Interviewer: The target is the HTH-type transcriptional regulator SinR from Alphaproteobacteria, or possibly one domain of it: MGWGSVRFSNCALNLSVNRIDVQCQAGTNLKKFREERGFSQEAFADLCGLHRTYISGIERGVRNPTVLIVEKIAKALKISAAELLQEIKASSKYE

The starting binder is a nanobody: EVQLLESGGGEVQPGGSLRLSCAASGFTFSSRPMSWYRQAPGKQREWVSTITSSGITYYAESVKGRFTISRDNAKNTLYLQMSSLRAEDTAVYYCATRVRGTSSSRGEDGFYWGQGTLVTVKP

Predicted structure:
Amino acid sequence: MGWGSVRFSNCALNLSVNRIDVQCQAGTNLKKFREERGFSQEAFADLCGLHRTYISGIERGVRNPTVLIVEKIAKALKISAAELLQEIKASSKYE
Amino acid sequence: EVQLLESGGGEVQPGGSLRLSCAASGFTFSSRPMSWYRQAPGKQREWVSTITSSGITYYAESVKGRFTISRDNAKNTLYLQMSSLRAEDTAVYYCATRVRGTSSSRGEDGFYWGQGTLVTVKP
């Protein structure tokens, strides 16, 4: 299989393809939305019926969730799948 | 210092109701999501319910439809209305919140719990 079959850990910048890394965007957005709601990774995993390590892997950009898993996560957060996959805004801050 | 104090626990018959309260101090209560957790004897602490600062609520599947989380920001108080109680609901119930730890150089959040309040549903 061609490009996209290997994932970088820790959401490193991928300049070689000059495109947005959707796995890192989804992971960053997931962490943002989860923390806004006060969930630990473990509590959120319980809400979704998934394992904590799977949630952690998605957040770190090292797992590629299926479309069905993306939908499940978005429903658990009470957001759209589009919001979960959206581009990371420069003005977003969690301080 | 973050302080959370649970109350309202007690003994109840199956099918009965209880209302738990959590008095909060040491942080801006109205800006933080708040949660209930529980721990039955010999088991790990499990998440029960969460309410966001804007009032959006979430429930564990095991309590959905039976428990209602609410908050009163003027009183810095979190509530859990429990109804249709079952023997498996017997546990110590904890109020919890996430607050950024001042000792973390990476800005990681810490979870804080109160001392808990015991709910016993008689067999």

Where does it sit?

Designer: It covers the target's Gly38–Ser40 loop, the flanking helices, and nearby Leu77 and Lys78. Binder Pro33 lies against target Arg37 and Gly38, and framework Trp47 against target Phe39, Ala43 and Leu47. Numbering is sequential along each chain, with no antibody scheme. Every structure and binding outcome here comes from computation rather than experiment.

Interviewer: The first step combines S31D, I56L, Y58F and R106N. What happens?

Designer: In CDR2, Tyr58 nestles among target Arg37, Phe39, Leu47, Leu77 and Lys78, hydrogen-bonding to Arg37 and the Leu77 backbone. Binder Ile56 grazes Lys78, while Ser31 and Arg106 have no stable contacts. The variant comes out far ahead in the prediction and becomes the template, the best design so far, on which further mutations are made. Phe58 keeps the same neighbours without the hydrogen bonds, and Leu56 rests against target Lys78. Better nonpolar packing may contribute, but no single mutation can take the credit.

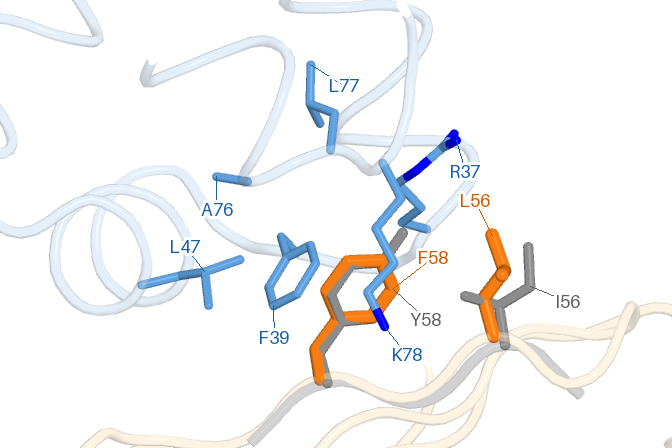
Y58F and I56L, with old side chains gray, new ones orange, and target residues, including Arg37, Phe39 and Lys78, blue. Dashes in these pictures mark polar contacts in a single prediction; the text goes by what most predictions agree on, which may be fewer bonds.

Interviewer: What about T57Y, R98H, S104W and S105Y?

Designer: The Thr57 backbone hydrogen-bonds to target Lys78. In CDR3, Arg98 forms a salt bridge with target Glu35 and leans on Gly38, while neither serine has a steady partner. Predicted affinity falls steeply, and no reliable binding pose emerges. The added aromatic bulk may be hard to accommodate.

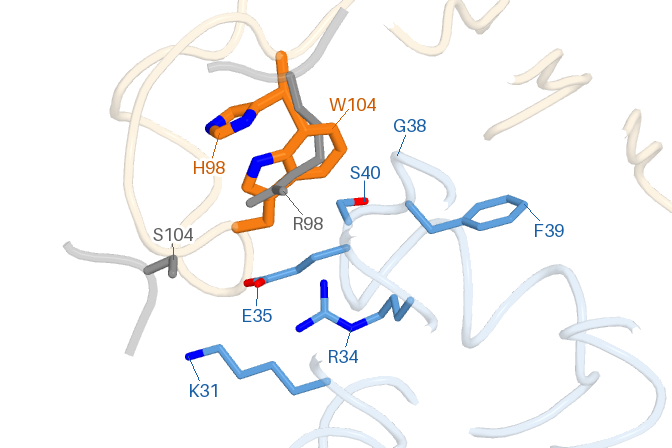
R98H and S104W near target Lys31, Arg34, Glu35 and Gly38.

Interviewer: And F111L alone?

Designer: Phe111 in CDR3 rests on target Ser40. Leucine is predicted to be severely damaging, leaving the binder's placement uncertain. Both residues are hydrophobic, so the ring's size or flat shape probably matters, either against the target or in supporting CDR3.

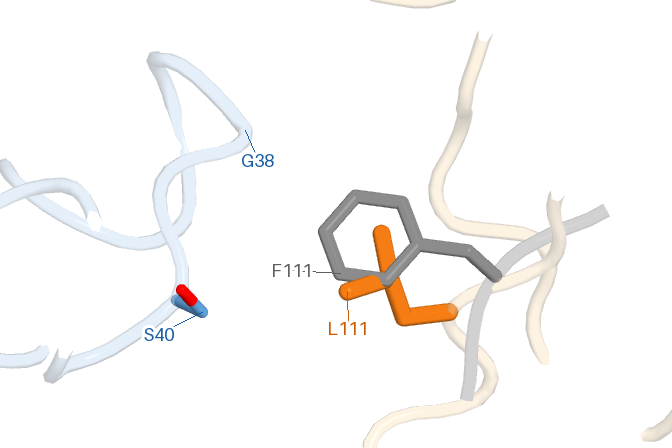
F111L beside target Gly38 and Ser40.

Interviewer: How do R100D and D109T fare?

Designer: Both are in CDR3, where Arg100 has no lasting contact and Asp109 sits near the similarly charged target Glu35. The pair comes out far behind in the prediction. Neither new residue engages the target, and binder Arg98 loses its salt bridge. Removing an apparent repulsion may count for little if the loop is disturbed.

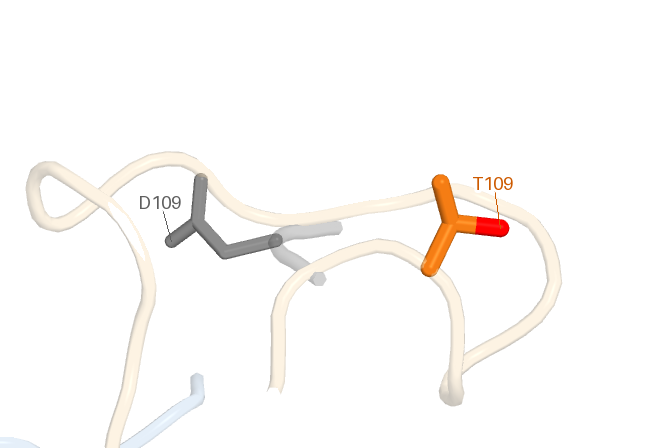
D109T, with the old binder laid onto the new pose and no target residue close enough to draw.

Interviewer: What do R98N and G107Q do?

Designer: Arg98 pairs with target Glu35, and binder Gly107 brushes target Gln41. Predicted affinity falls. Asn98 hydrogen-bonds to the Glu35 backbone, and Gln107 finds no steady partner. Binder Arg100 takes up a salt bridge with Glu35, and Asp109 is no longer near that charge, but these changes apparently do not compensate.

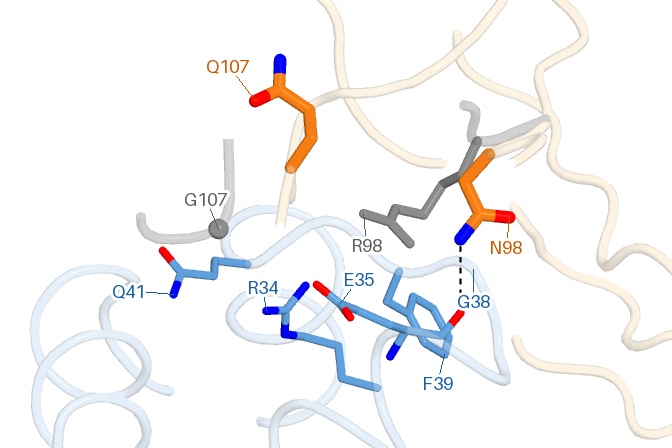
R98N and G107Q with target Glu35, Gly38 and Gln41.

Interviewer: Suppose the step is T50Y with R100K?

Designer: Thr50 in CDR2 sits against target Phe39, while Arg100 has no regular contact in the template. This is predicted to be strongly deleterious, with no dependable pose. Crowding by tyrosine is a plausible cause, though its effect is not isolated.

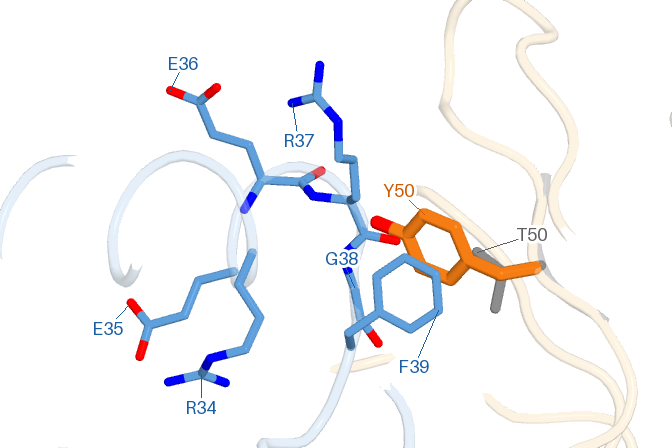
T50Y near target Arg37, Gly38 and Phe39, with the variant laid onto the template's pose.

Interviewer: What about T52L?

Designer: Thr52, also in CDR2, lies against target Arg37. Predicted affinity drops sharply, and the complex cannot be modelled with confidence. Leucine may be too long, or too nonpolar, for this spot beside a charged residue.

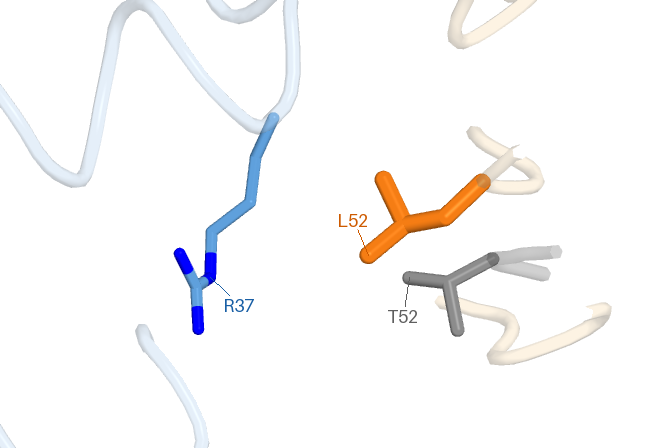
T52L beside target Arg37.

Interviewer: And T50E, L56Q, T57E and R98H together?

Designer: Thr50 contacts target Phe39, Leu56 and Thr57 hold target Lys78, and Arg98 meets target Glu35 and Gly38. The combination is predicted to be highly damaging and yields no trustworthy pose. Placing a charge against Phe39 and giving up the arginine could both be costly.

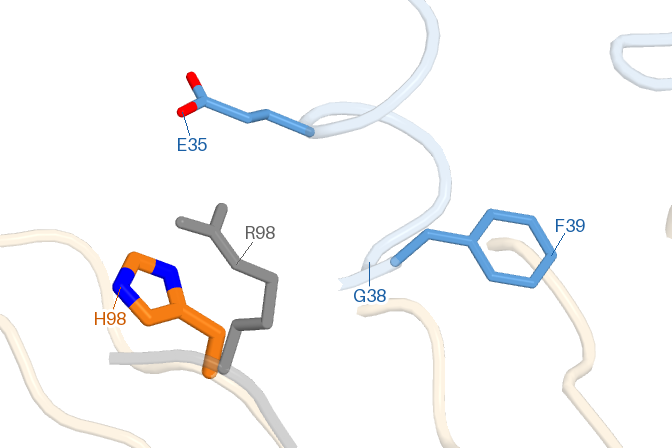
R98H near target Glu35, Gly38 and Phe39, with the variant laid onto the template's pose.

Interviewer: What does R98T do by itself?

Designer: It replaces the arginine that touches target Glu35 and Gly38, and lands far behind in the prediction. Thr98 still rests on Gly38, but the salt bridge is gone. Binder Asp109 no longer sits near Glu35, yet no new contact appears to make up the loss.

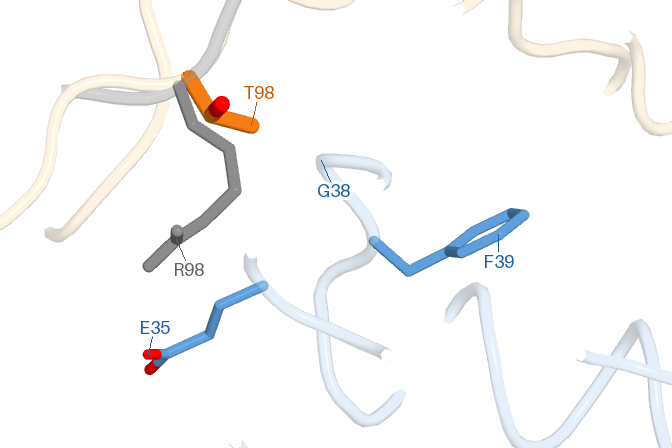
R98T with target Glu35, Gly38 and Phe39.

Interviewer: And R98S?

Designer: The same contacts with Glu35 and Gly38 are at stake. Predicted affinity rises, and this becomes the template. Ser98 only skims Gly38, but more of CDR3 engages: the Ser105 backbone hydrogen-bonds to target Arg34, Asn106 meets target Gln41, and Glu108 hydrogen-bonds to target Ser40. Asp109 again leaves the vicinity of Glu35. I infer that a small, unbranched residue lets the loop settle in a way that arginine, threonine and perhaps asparagine do not.

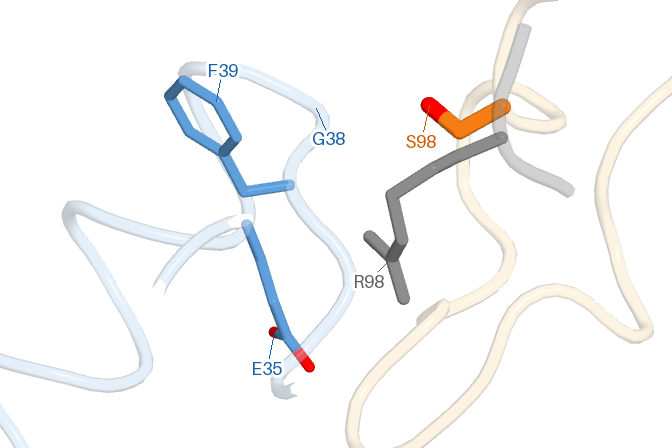
R98S with target Glu35, Gly38 and Phe39.

Interviewer: How does that template respond to G107S?

Designer: Gly107 lightly touches target Ser40. The mutation is predicted to be strongly deleterious. Ser107 has no stable contact, and the interactions just gained by Ser105, Asn106 and Glu108 vanish. Glycine allows backbone angles that other residues disfavor, and this loop may need them.

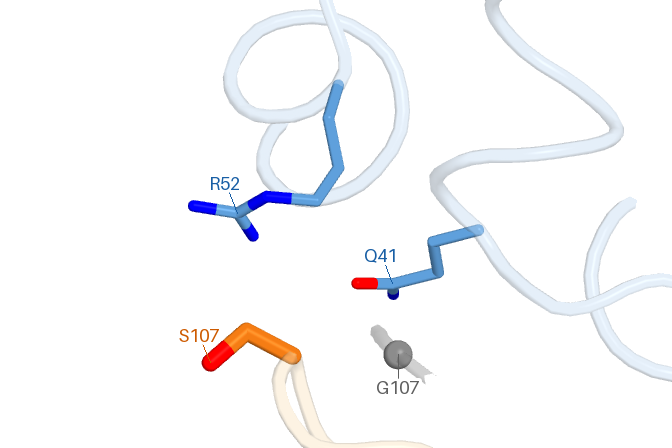
G107S with target Gln41 and Arg52, the old binder laid onto the new pose.

Interviewer: What about E108D?

Designer: Glu108 lies against target Ser40 and hydrogen-bonds to it. The variant comes out behind in the prediction. Asp108 loses that hold, and the neighbouring contacts with target Arg34 and Gln41 go too. Aspartate keeps the charge but is a carbon shorter, so reach seems to matter.

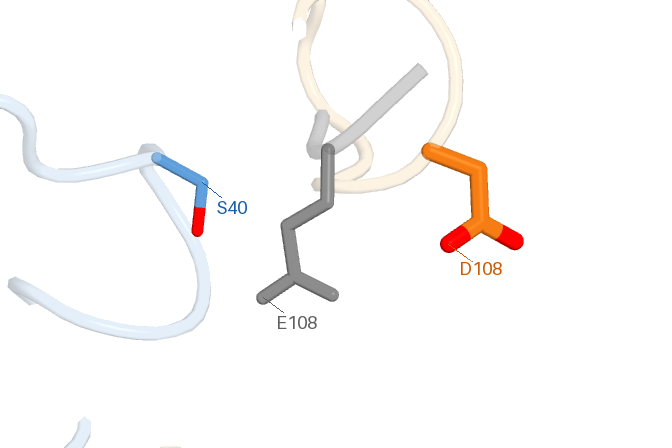
E108D beside target Ser40.

Interviewer: What follows from S98A with V99P?

Designer: Ser98 grazes target Gly38, and Val99 has no steady contact. The pair is predicted to be beneficial, and both mutations enter the template. Their own contacts hardly differ, and binder Glu108 now approaches the like charge of target Glu42, so these contacts do not explain the gain. Proline might stiffen the loop, but its effect cannot be separated from alanine's.

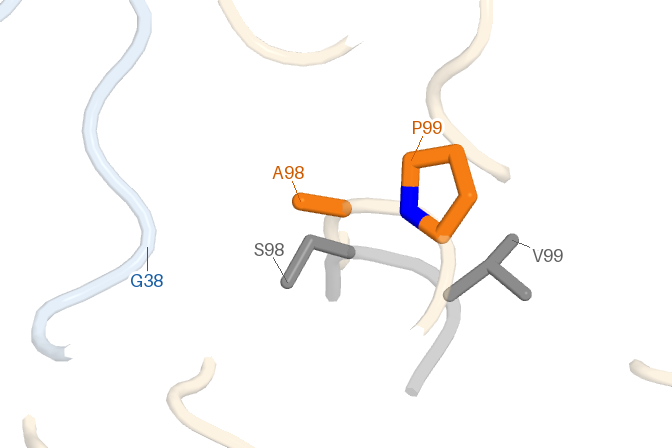
S98A and V99P near target Gly38.

Interviewer: How about L56W and F58K?

Designer: Leu56 leans on target Lys78, and Phe58 occupies the patch formed by target Arg37, Phe39, Leu47, Leu77 and Lys78. Predicted affinity plunges, with no convincing pose. Lysine probably suits a greasy patch edged with positive charges poorly, although tryptophan may contribute to the loss.

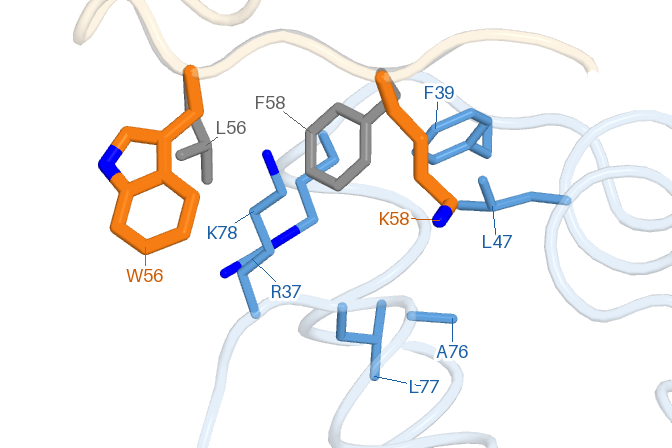
F58K and L56W near target Arg37, Phe39 and Lys78, with the variant laid onto the template's pose.

Interviewer: And F58N with N106S?

Designer: Phe58 fills that same patch. In this template, Asn106 hydrogen-bonds to target Lys31 and Arg34, and lies against Gln41 with a hydrogen bond between their backbones. The step is predicted to be very damaging, and the pose becomes unreliable. Losing either the ring or the asparagine's polar network could account for it.

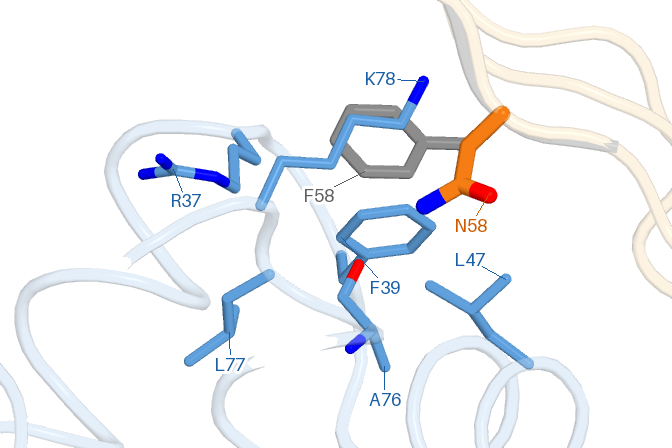
F58N near target Phe39, Leu47 and Leu77, with the variant laid onto the template's pose.

Interviewer: What happens with S35T and S103A?

Designer: Binder Ser35 in CDR1 just reaches target Gly38, and Ser103 in CDR3 brushes target Glu35. The pair is predicted to be neutral, so the template stays as it is. Thr35 keeps its light touch and Ala103 has none, suggesting that these marginal contacts matter little.

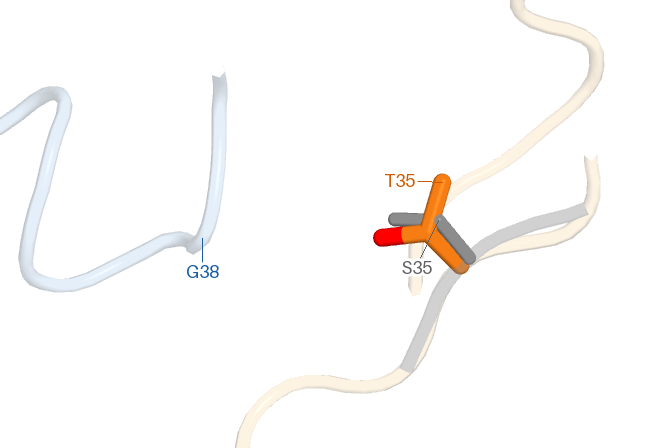
S35T beside target Gly38.

Interviewer: What if S103A comes with F58L?

Designer: Ser103 skims target Glu35, while Phe58 sits against target Phe39 and its neighbours. This variant falls far behind in the prediction and has no well-defined pose. Since S103A appears tolerated alongside S35T, suspicion rests on leucine, which is hydrophobic but lacks a broad, flat face.

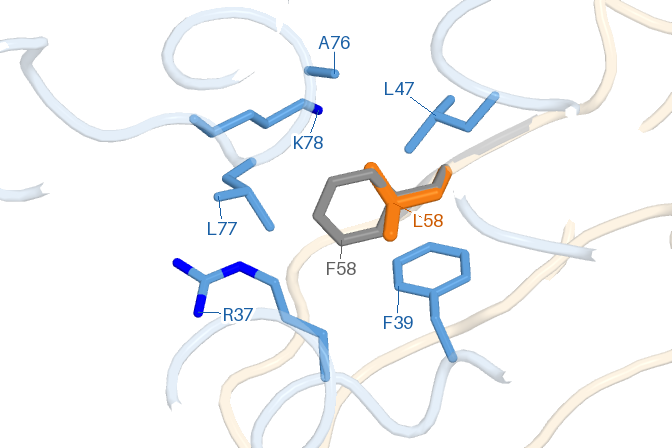
F58L near target Phe39, Leu47 and Leu77, with the variant laid onto the template's pose.

Interviewer: And F58M alone?

Designer: It replaces the ring lying among target Arg37, Phe39, Leu47, Leu77 and Lys78. Predicted affinity falls a long way, and the binder cannot be placed reliably. Here position 58 is isolated, and a flexible nonpolar chain seems a poor substitute for a rigid aromatic ring.

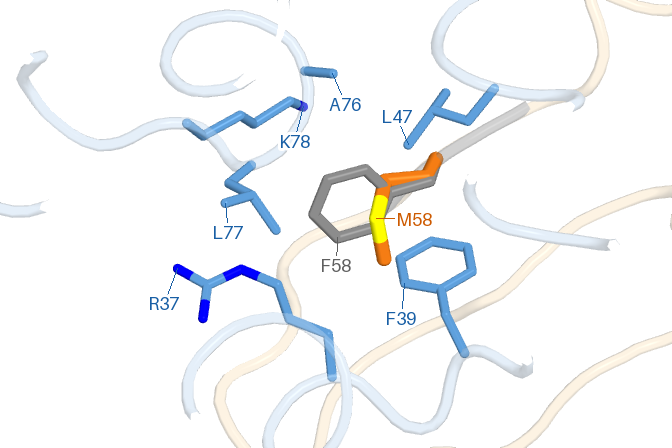
F58M near target Arg37, Phe39 and Leu77, with the variant laid onto the template's pose.

Interviewer: Which design is best overall?

Designer: The one carrying S31D, I56L, Y58F, R98A, V99P and R106N. It comes out far ahead of the start in the prediction, with a confidently modelled interface: EVQLLESGGGEVQPGGSLRLSCAASGFTFSDRPMSWYRQAPGKQREWVSTITSSGLTFYAESVKGRFTISRDNAKNTLYLQMSSLRAEDTAVYYCATAPRGTSSSNGEDGFYWGQGTLVTVKP

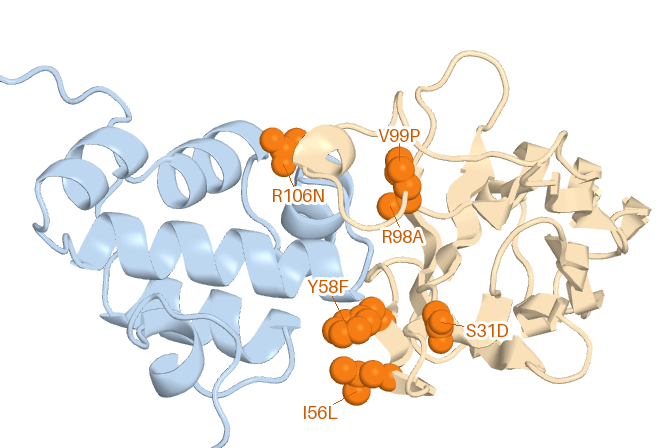
The whole final complex, with the target pale blue, the binder pale orange, and side chains that differ from the start as orange spheres.

Interviewer: What does this target want from a binder?

Designer: The predictions favor an aromatic ring at binder position 58, phenylalanine in the best design, against target Phe39, Leu47 and Leu77. Around it, binder Pro33, Trp47 and compact threonines at 50 and 52 cover the region of target Arg37 and Phe39, while Leu56 and the Thr57 backbone hold target Lys78.

In CDR3, they favor a small, unbranched residue at 98, either serine or alanine paired with Pro99, even at the price of a salt bridge. Polar Ser105 and Asn106 can then bond to the target around Lys31, Arg34, Glu35 and Gln41. Glycine is preferred at 107, with glutamate's reach at 108 and phenylalanine's ring at 111 both meeting target Ser40.

They disfavor nonaromatic replacements at 58, leucine at 52 or 111, threonine at 98, serine at 107 and aspartate at 108. Bulk or charge at 50 also looks risky, though that evidence comes only from combined mutations.